Student: A tyrosine sits in the middle of this site on a PadR family transcriptional regulator from Eubacterium, and a 64-residue minibinder lies across it.

The target sequence is MASKNYFLNGVAELLILSILKNQDTYIYDIKKTISELTNDILPMSQNTIYAAAYKLENEEKISEYSKLVGRKRTRIYYHIEEPGLAYLEKLTSDYQMVTTNVCKILDYLSSNREENADE

The starting binder is NLRRYMELYEEPKRVLKRHERAEEEGDDARAVRARREAKRVLKEMLAIARAAGEEEEFYRLVIQ

Co-folded model of the target and the binder:
């Protein structure tokens, strides 16, 4: 659990911006979306989501607005802005680069444990 | 100093936990109040962190 939380916190902004690129929504829905799409394997807390959203908002990458839901309910929705879209592109590229190269290292080390006799 | 400031004030985690519970329960009025309090606390802490040149460390600590 602790090791998964370490990795998950590191991609909080990536996941939040990816969800908001798809649709404007609110904090609890972001938490539910992550939980449902991963069958609760990656349960991100609302604390993590809100803190990351607060950072993104201060950096003007997302914005918030009040939306009336139904007759009497008001929720705070978030919207991804142009700087957020640019940042998401960078985060996605960086994530792909890091994960691809970590896999290269792990695959190489796994192959070397089999002791390549002729090399 | 930022780390010590967080120890002296109520931790933002506790305030954000109240926000989480209110949203889970569908209590919009309580969720709005908790969210406003969380934002107020985080804004005060961010101002201190900025004055000390520790803004990135502040975000690292609260995004856990």
């Amino acid at each position: 659990m602790a090791s998964k939380n370490y990795f998950l916190n590191g991609v909080a902004e990536l996941l939040i911006l990816s969800i908001l690129k798809n649709q404007d929504t609110y904090i609890y829905d972001i938490k539910k979306t992550i939980s449902e799409l991963t069958n609760d394997i990656l349960p991100m807390s609302q604390n993590t989501i809100y803190a990351a959203a607060y950072k993104l908002e201060n950096e003007e990458k997302i914005s918030e607005y009040s939306k009336l839901v139904g007759r009497k309910r008001t929720r705070i929705y978030y919207h991804i802005e142009e700087p957020g879209l640019a940042y998401l592109e960078k985060l996605t590229s960086d994530y792909q680069m890091v994960t691809t190269n970590v896999c290269k290292i792990l695959d190489y080390l796994s192959s070397n444990r089999e002791e390549n006799a002729d090399e | 100093n930022l780390r010590r400031y967080m120890e002296l004030y109520e931790e933002p985690k506790r305030v954000l936990k109240r926000h989480e519970r209110a949203e889970e329960e569908g209590d919009d009025a309580r969720a709005v109040r908790a969210r406003r309090e969380a934002k107020r606390v985080l804004k005060e802490m961010l101002a201190i962190a900025r004055a000390a040149g520790e803004e990135e460390e502040f975000y690292r600590l609260v995004i856990q």

How do they meet?

Tutor: The binder's first helix runs past target Tyr28, Lys31, Gln46 and Asn47. Its second covers that central tyrosine, target Tyr50, along with Tyr54, while its third helix and tail rest near target Ala51 and Lys55. All these structures are models, and every outcome is computed from them, not measured. Each design is compared with the parent, the best binder so far.

Student: What does p.Ile63Thr do in the binder's tail?

Tutor: It is predicted to bind more weakly. Binder Ile63 rests against target Ala51, Ala52 and Lys55. The threonine design has no reliable modeled placement, so we can only infer that this patch prefers a larger, nonpolar side chain. Isoleucine stays.

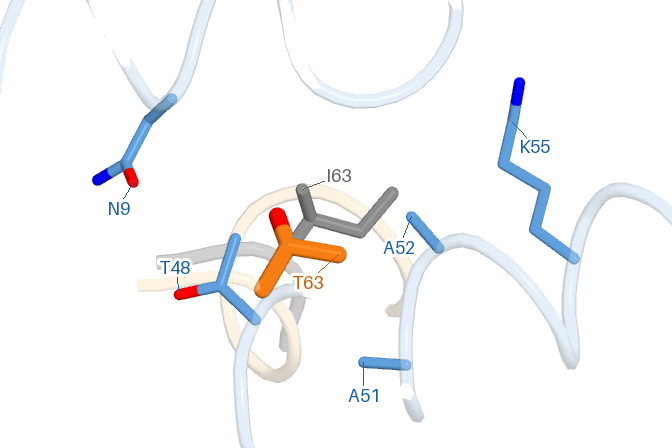
Binder p.Ile63Thr near target Ala51, Ala52 and Lys55, with the old side chain gray, the new one orange and target residues blue. Only one of the repeated predictions is pictured each time, with dashes for its possible hydrogen bonds; some don't hold up in repeat predictions, and the text doesn't count them.

Student: And next door, p.Gln64Phe?

Tutor: Predicted binding is essentially unchanged. A backbone hydrogen bond with target Thr48 gives way to one with Lys4, and the phenylalanine meets target Tyr6, Asn9 and Gly10. The exchange brings no clear advantage, so glutamine remains.

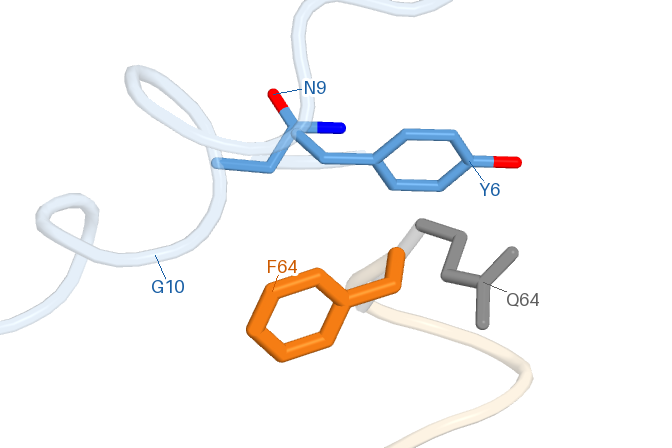
Binder p.Gln64Phe with target Tyr6, Asn9 and Gly10.

Student: What about p.Lys43Asp in the second helix?

Tutor: It ranks better and becomes the parent. Lysine has only a backbone hydrogen bond with target Tyr54; aspartate keeps it, adds a side-chain hydrogen bond and packs against the tyrosine. Binder Leu42, Phe58 and Tyr59 also gain contacts there. This closer fit seems to outweigh binder Lys39 losing its packing on target Tyr54 and its salt bridges to Glu57 and Glu64.

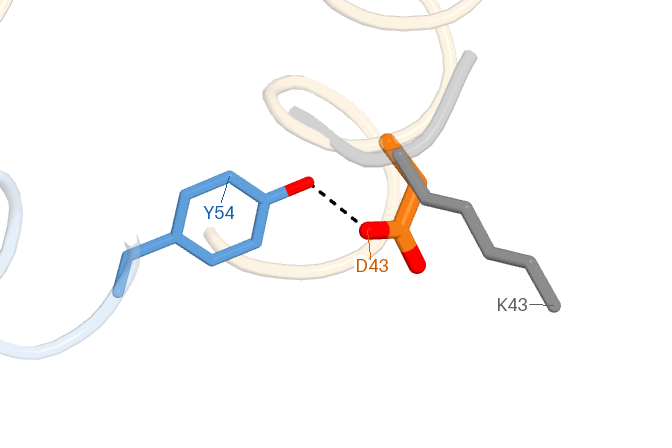
Binder p.Lys43Asp beside target Tyr54.

Student: How does p.Lys17Leu fare in the first helix?

Tutor: It is predicted to be harmless, but is not kept. Binder Lys17 only grazes target Asn47, and leucine finds no lasting partner, suggesting that this position contributes little.

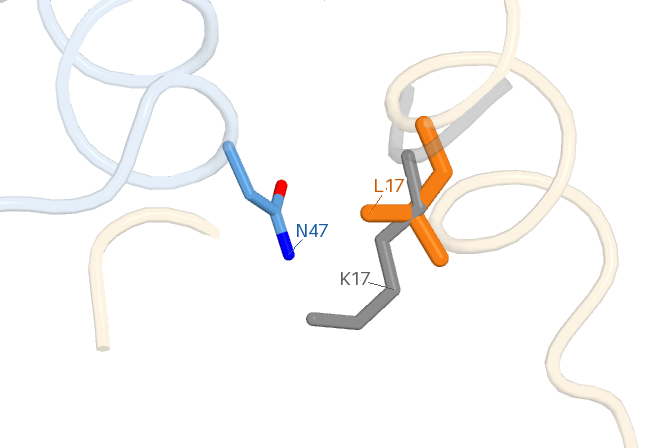
Binder p.Lys17Leu beside target Asn47.

Student: What happens with p.Asp43Val?

Tutor: Predicted binding is reduced. Valine still touches target Tyr54, but both hydrogen bonds disappear, and binder Leu42 and Tyr59 each lose a contact with it. Binder Lys39 recovers its salt bridges, apparently without compensating. Hydrogen bonding to this tyrosine seems the more valuable arrangement, and aspartate stays.

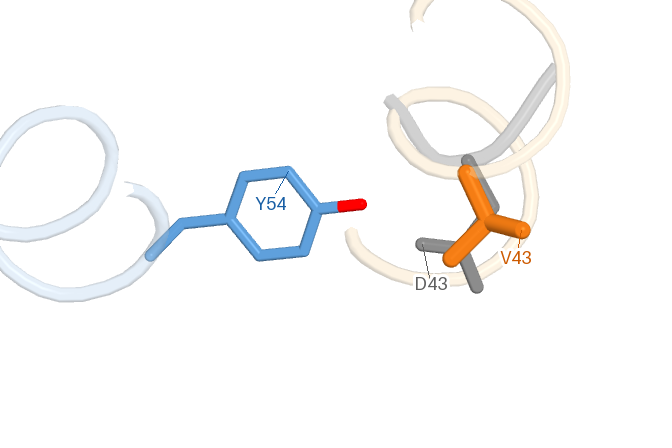
Binder p.Asp43Val beside target Tyr54.

Student: And p.Ala38Glu, also in the second helix?

Tutor: That design is expected to be a weaker binder and is dropped. Alanine just brushes target Tyr50, whereas glutamate packs against it. The added contact does not explain the decline, though partly burying a charge beside the ring could be costly.

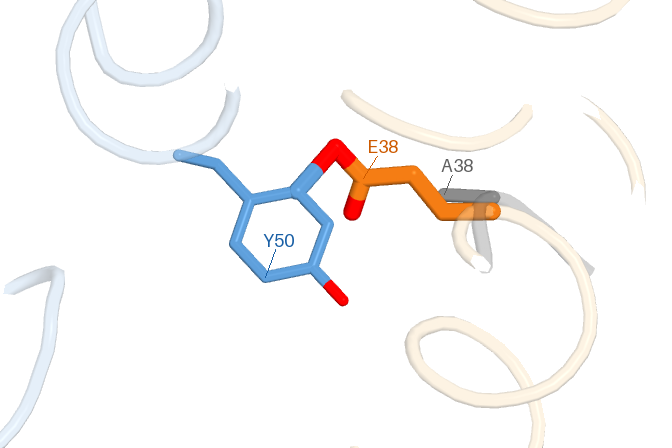
Binder p.Ala38Glu beside target Tyr50.

Student: Does p.Glu24Gln in the first helix change anything?

Tutor: It ranks about level with the parent, which is retained. Both side chains lie against target Tyr28, so that contact does not appear to need a negative charge.

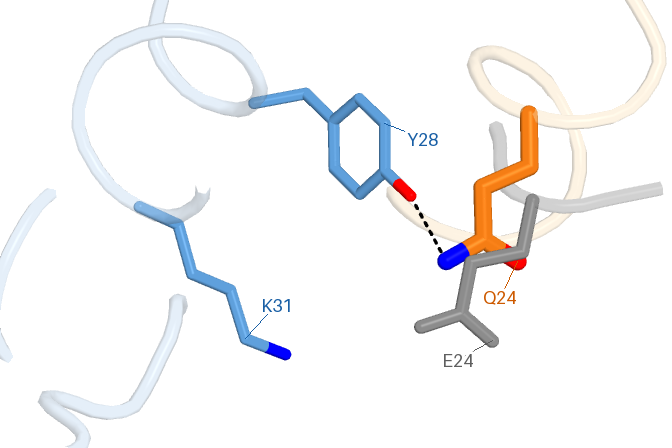
Binder p.Glu24Gln with target Tyr28 and Lys31.

Student: What if p.Lys39Val and p.Tyr59Glu come together?

Tutor: The pair ranks far worse, and neither is kept. In the parent, binder Lys39 only skims target Tyr50 and Tyr54, while binder Tyr59, in the third helix, packs against target Tyr54 and Lys55 and hydrogen-bonds to Asn58. Losing that aromatic residue is a plausible cause, but the new complex is too uncertain to inspect, and neither mutation is tested alone.

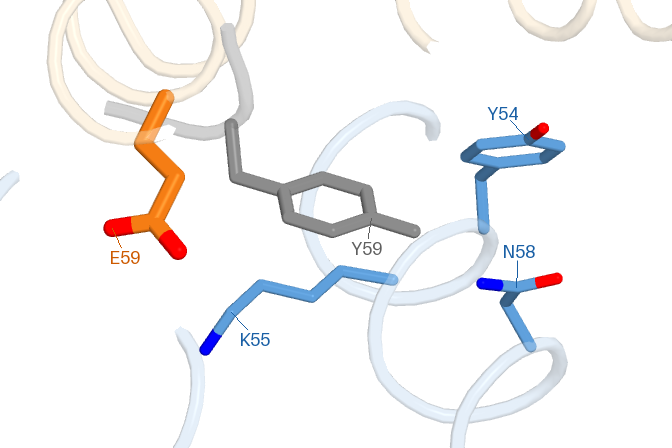
Binder p.Tyr59Glu with target Tyr54, Lys55 and Asn58.

Student: How about p.Glu20Thr in the first helix?

Tutor: Predicted binding stays about the same. Threonine preserves the contact with target Gln46 but gives up the salt bridge to Lys31, which therefore looks dispensable here. The parent keeps glutamate.

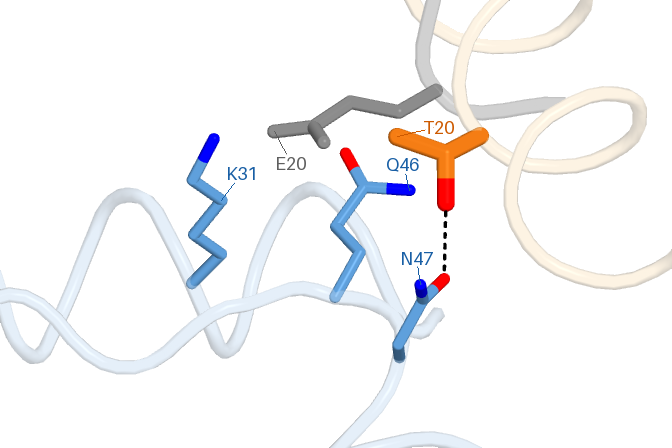
Binder p.Glu20Thr with target Lys31, Gln46 and Asn47.

Student: And p.Asp27Gln, in the loop after that helix?

Tutor: It is predicted to be neutral and is not carried forward. Neither side chain engages the target consistently.

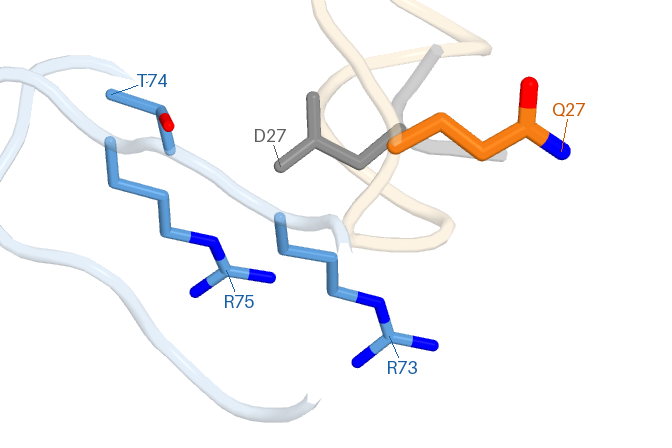
Binder p.Asp27Gln with target Arg73, Thr74 and Arg75.

Student: Back at the tail, what does p.Gln64Val do?

Tutor: The ranking hardly moves, so the parent stands. Valine makes the same backbone hydrogen bond with target Thr48 as glutamine. With phenylalanine also tolerated, the side chain at this terminus seems to matter little.

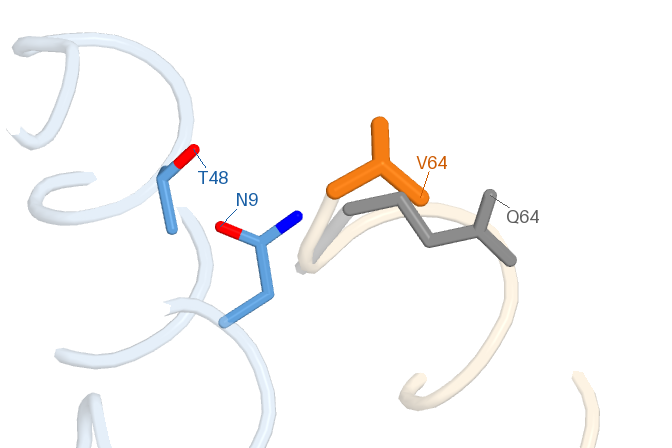
Binder p.Gln64Val with target Asn9 and Thr48.

Student: What about p.Val62Tyr in the third helix?

Tutor: It is predicted to bind much more weakly. Tyrosine keeps valine's contact with target Ala51 and adds a hydrogen bond to Asn47, but binder Phe58 loses its hold on target Tyr54. The bulky ring probably disturbs a close fit, so valine stays.

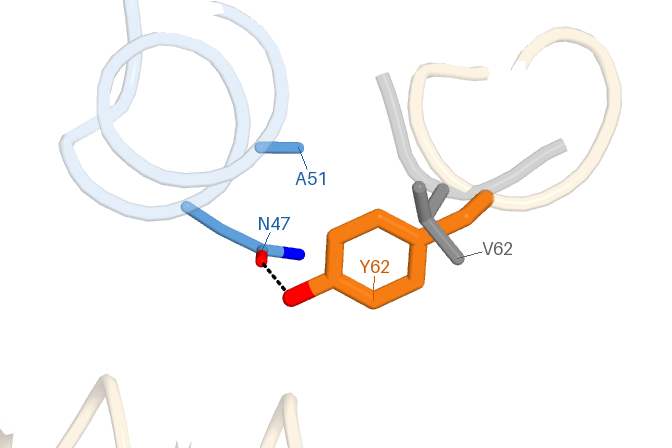
Binder p.Val62Tyr with target Asn47 and Ala51.

Student: And p.Arg35His in the second helix?

Tutor: Predicted binding is greatly improved, making this the parent. Both residues pack against target Tyr50 and Ile76. Arginine forms a salt bridge with target Glu64 and a hydrogen bond with Tyr78; histidine instead hydrogen-bonds to target Glu64 and Tyr50, with a backbone hydrogen bond to Tyr50 as well. Binder His19 also settles against target Ile27 and Tyr50. The compact polar ring may let both helices close around the tyrosine.

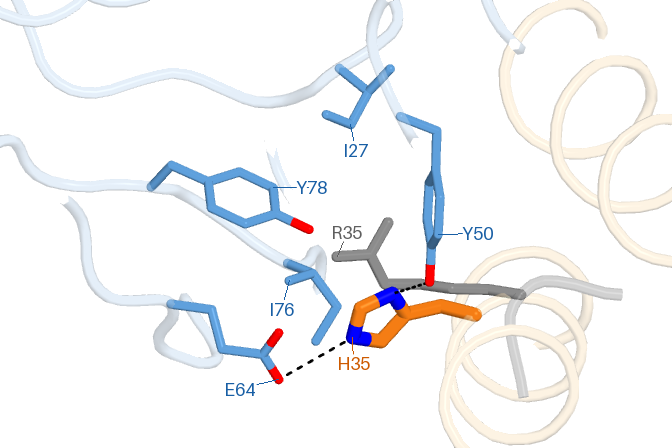
Binder p.Arg35His with target Ile27, Tyr50, Glu64, Ile76 and Tyr78.

Student: What follows from p.His35Ile?

Tutor: It is predicted to be harmful. Isoleucine maintains the packing against target Tyr50 and Ile76 but loses the hydrogen bonds, and binder His19 slips off target Tyr50. Nonpolar contact alone seems unable to replace well-placed polar groups, so histidine is retained.

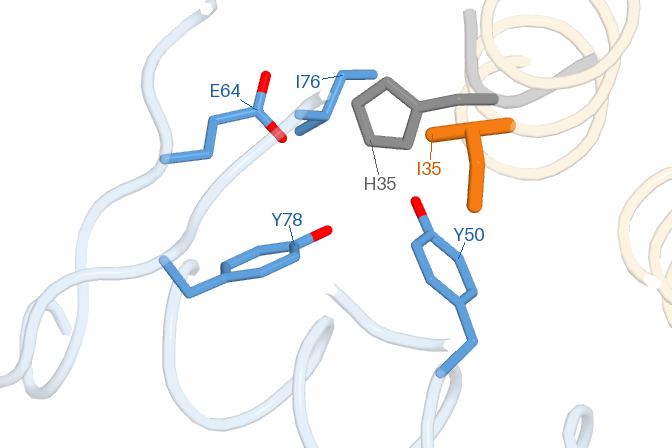
Binder p.His35Ile with target Tyr50, Glu64, Ile76 and Tyr78.

Student: How does p.Glu24Asp compare?

Tutor: It ranks worse, and glutamate stays. Aspartate has the same charge but is one carbon shorter, and it scarcely reaches target Tyr28 or Gln46. Since glutamine is tolerated, the length to lie against Tyr28 probably matters more than charge.

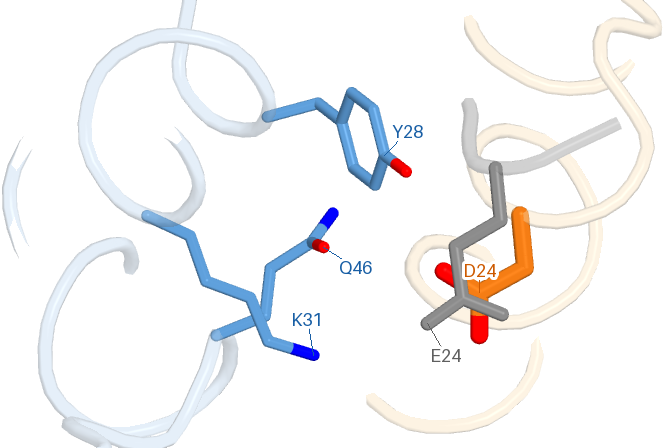
Binder p.Glu24Asp with target Tyr28, Lys31 and Gln46.

Student: What about p.Pro12Trp with p.Leu16Val, both in the first helix?

Tutor: This design is predicted to bind more tightly, and both mutations are kept. Proline has no stable target contact, whereas tryptophan spreads over target Asn47, Tyr50 and Ala51. At binder position 16, leucine touches target Asn47 and Tyr50, while valine touches Gln46 and Asn47. Binder Asp43 loses its packing on target Tyr54 but keeps its hydrogen bonds. The smaller valine may make room for tryptophan, and removing proline may steady the helix, but their contributions cannot be separated.

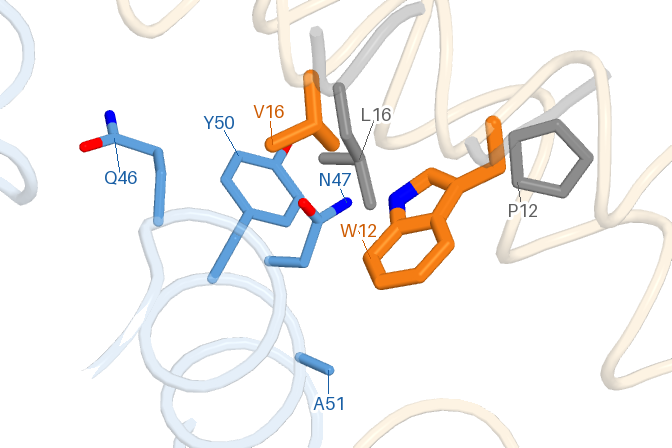
Binder p.Pro12Trp and p.Leu16Val with target Gln46, Asn47, Tyr50 and Ala51.

Student: Which design ranks best overall?

Tutor: The one combining p.Pro12Trp, p.Leu16Val, p.Arg35His and p.Lys43Asp. It ranks far better than the start, and its interface is predicted with confidence.

Its sequence is NLRRYMELYEEWKRVVKRHERAEEEGDDARAVRAHREAKRVLDEMLAIARAAGEEEEFYRLVIQ

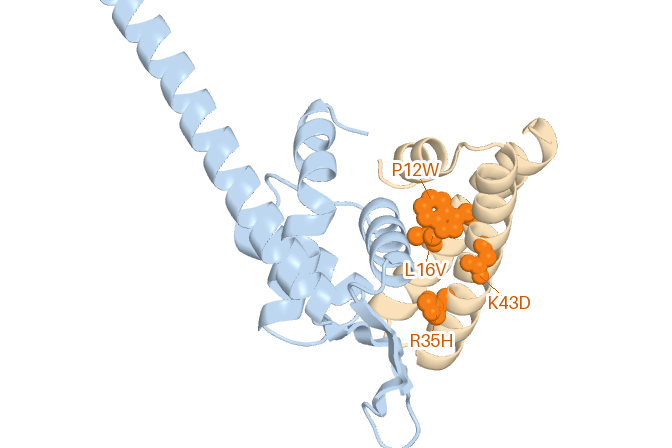
The whole final complex, with the target pale blue, the binder pale orange and side chains that differ from the start as orange spheres.

Student: So what does this target want from a binder?

Tutor: The predictions favor surrounding target Tyr50 and Tyr54 with packing and hydrogen bonds. Compact polar residues suit both: binder His35 links target Tyr50 and Glu64, and binder Asp43 bonds to target Tyr54, with binder Leu42, Phe58 and Tyr59 packed nearby. Along target Asn47 to Ala52, they favor nonpolar cover from the binder's Trp12 and Val16 as a pair, a small Val62, and Ile63. Binder position 24 appears to need enough reach for target Tyr28, while binder positions 17, 20, 27 and 64 tolerate the substitutions tried.

On the binder, the predictions argue most strongly against a bulky tyrosine at 62 and against combining valine at 39 with glutamate at 59. They also disfavor glutamate at 38, threonine at 63, a shorter side chain at 24, and purely nonpolar replacements for His35 or Asp43.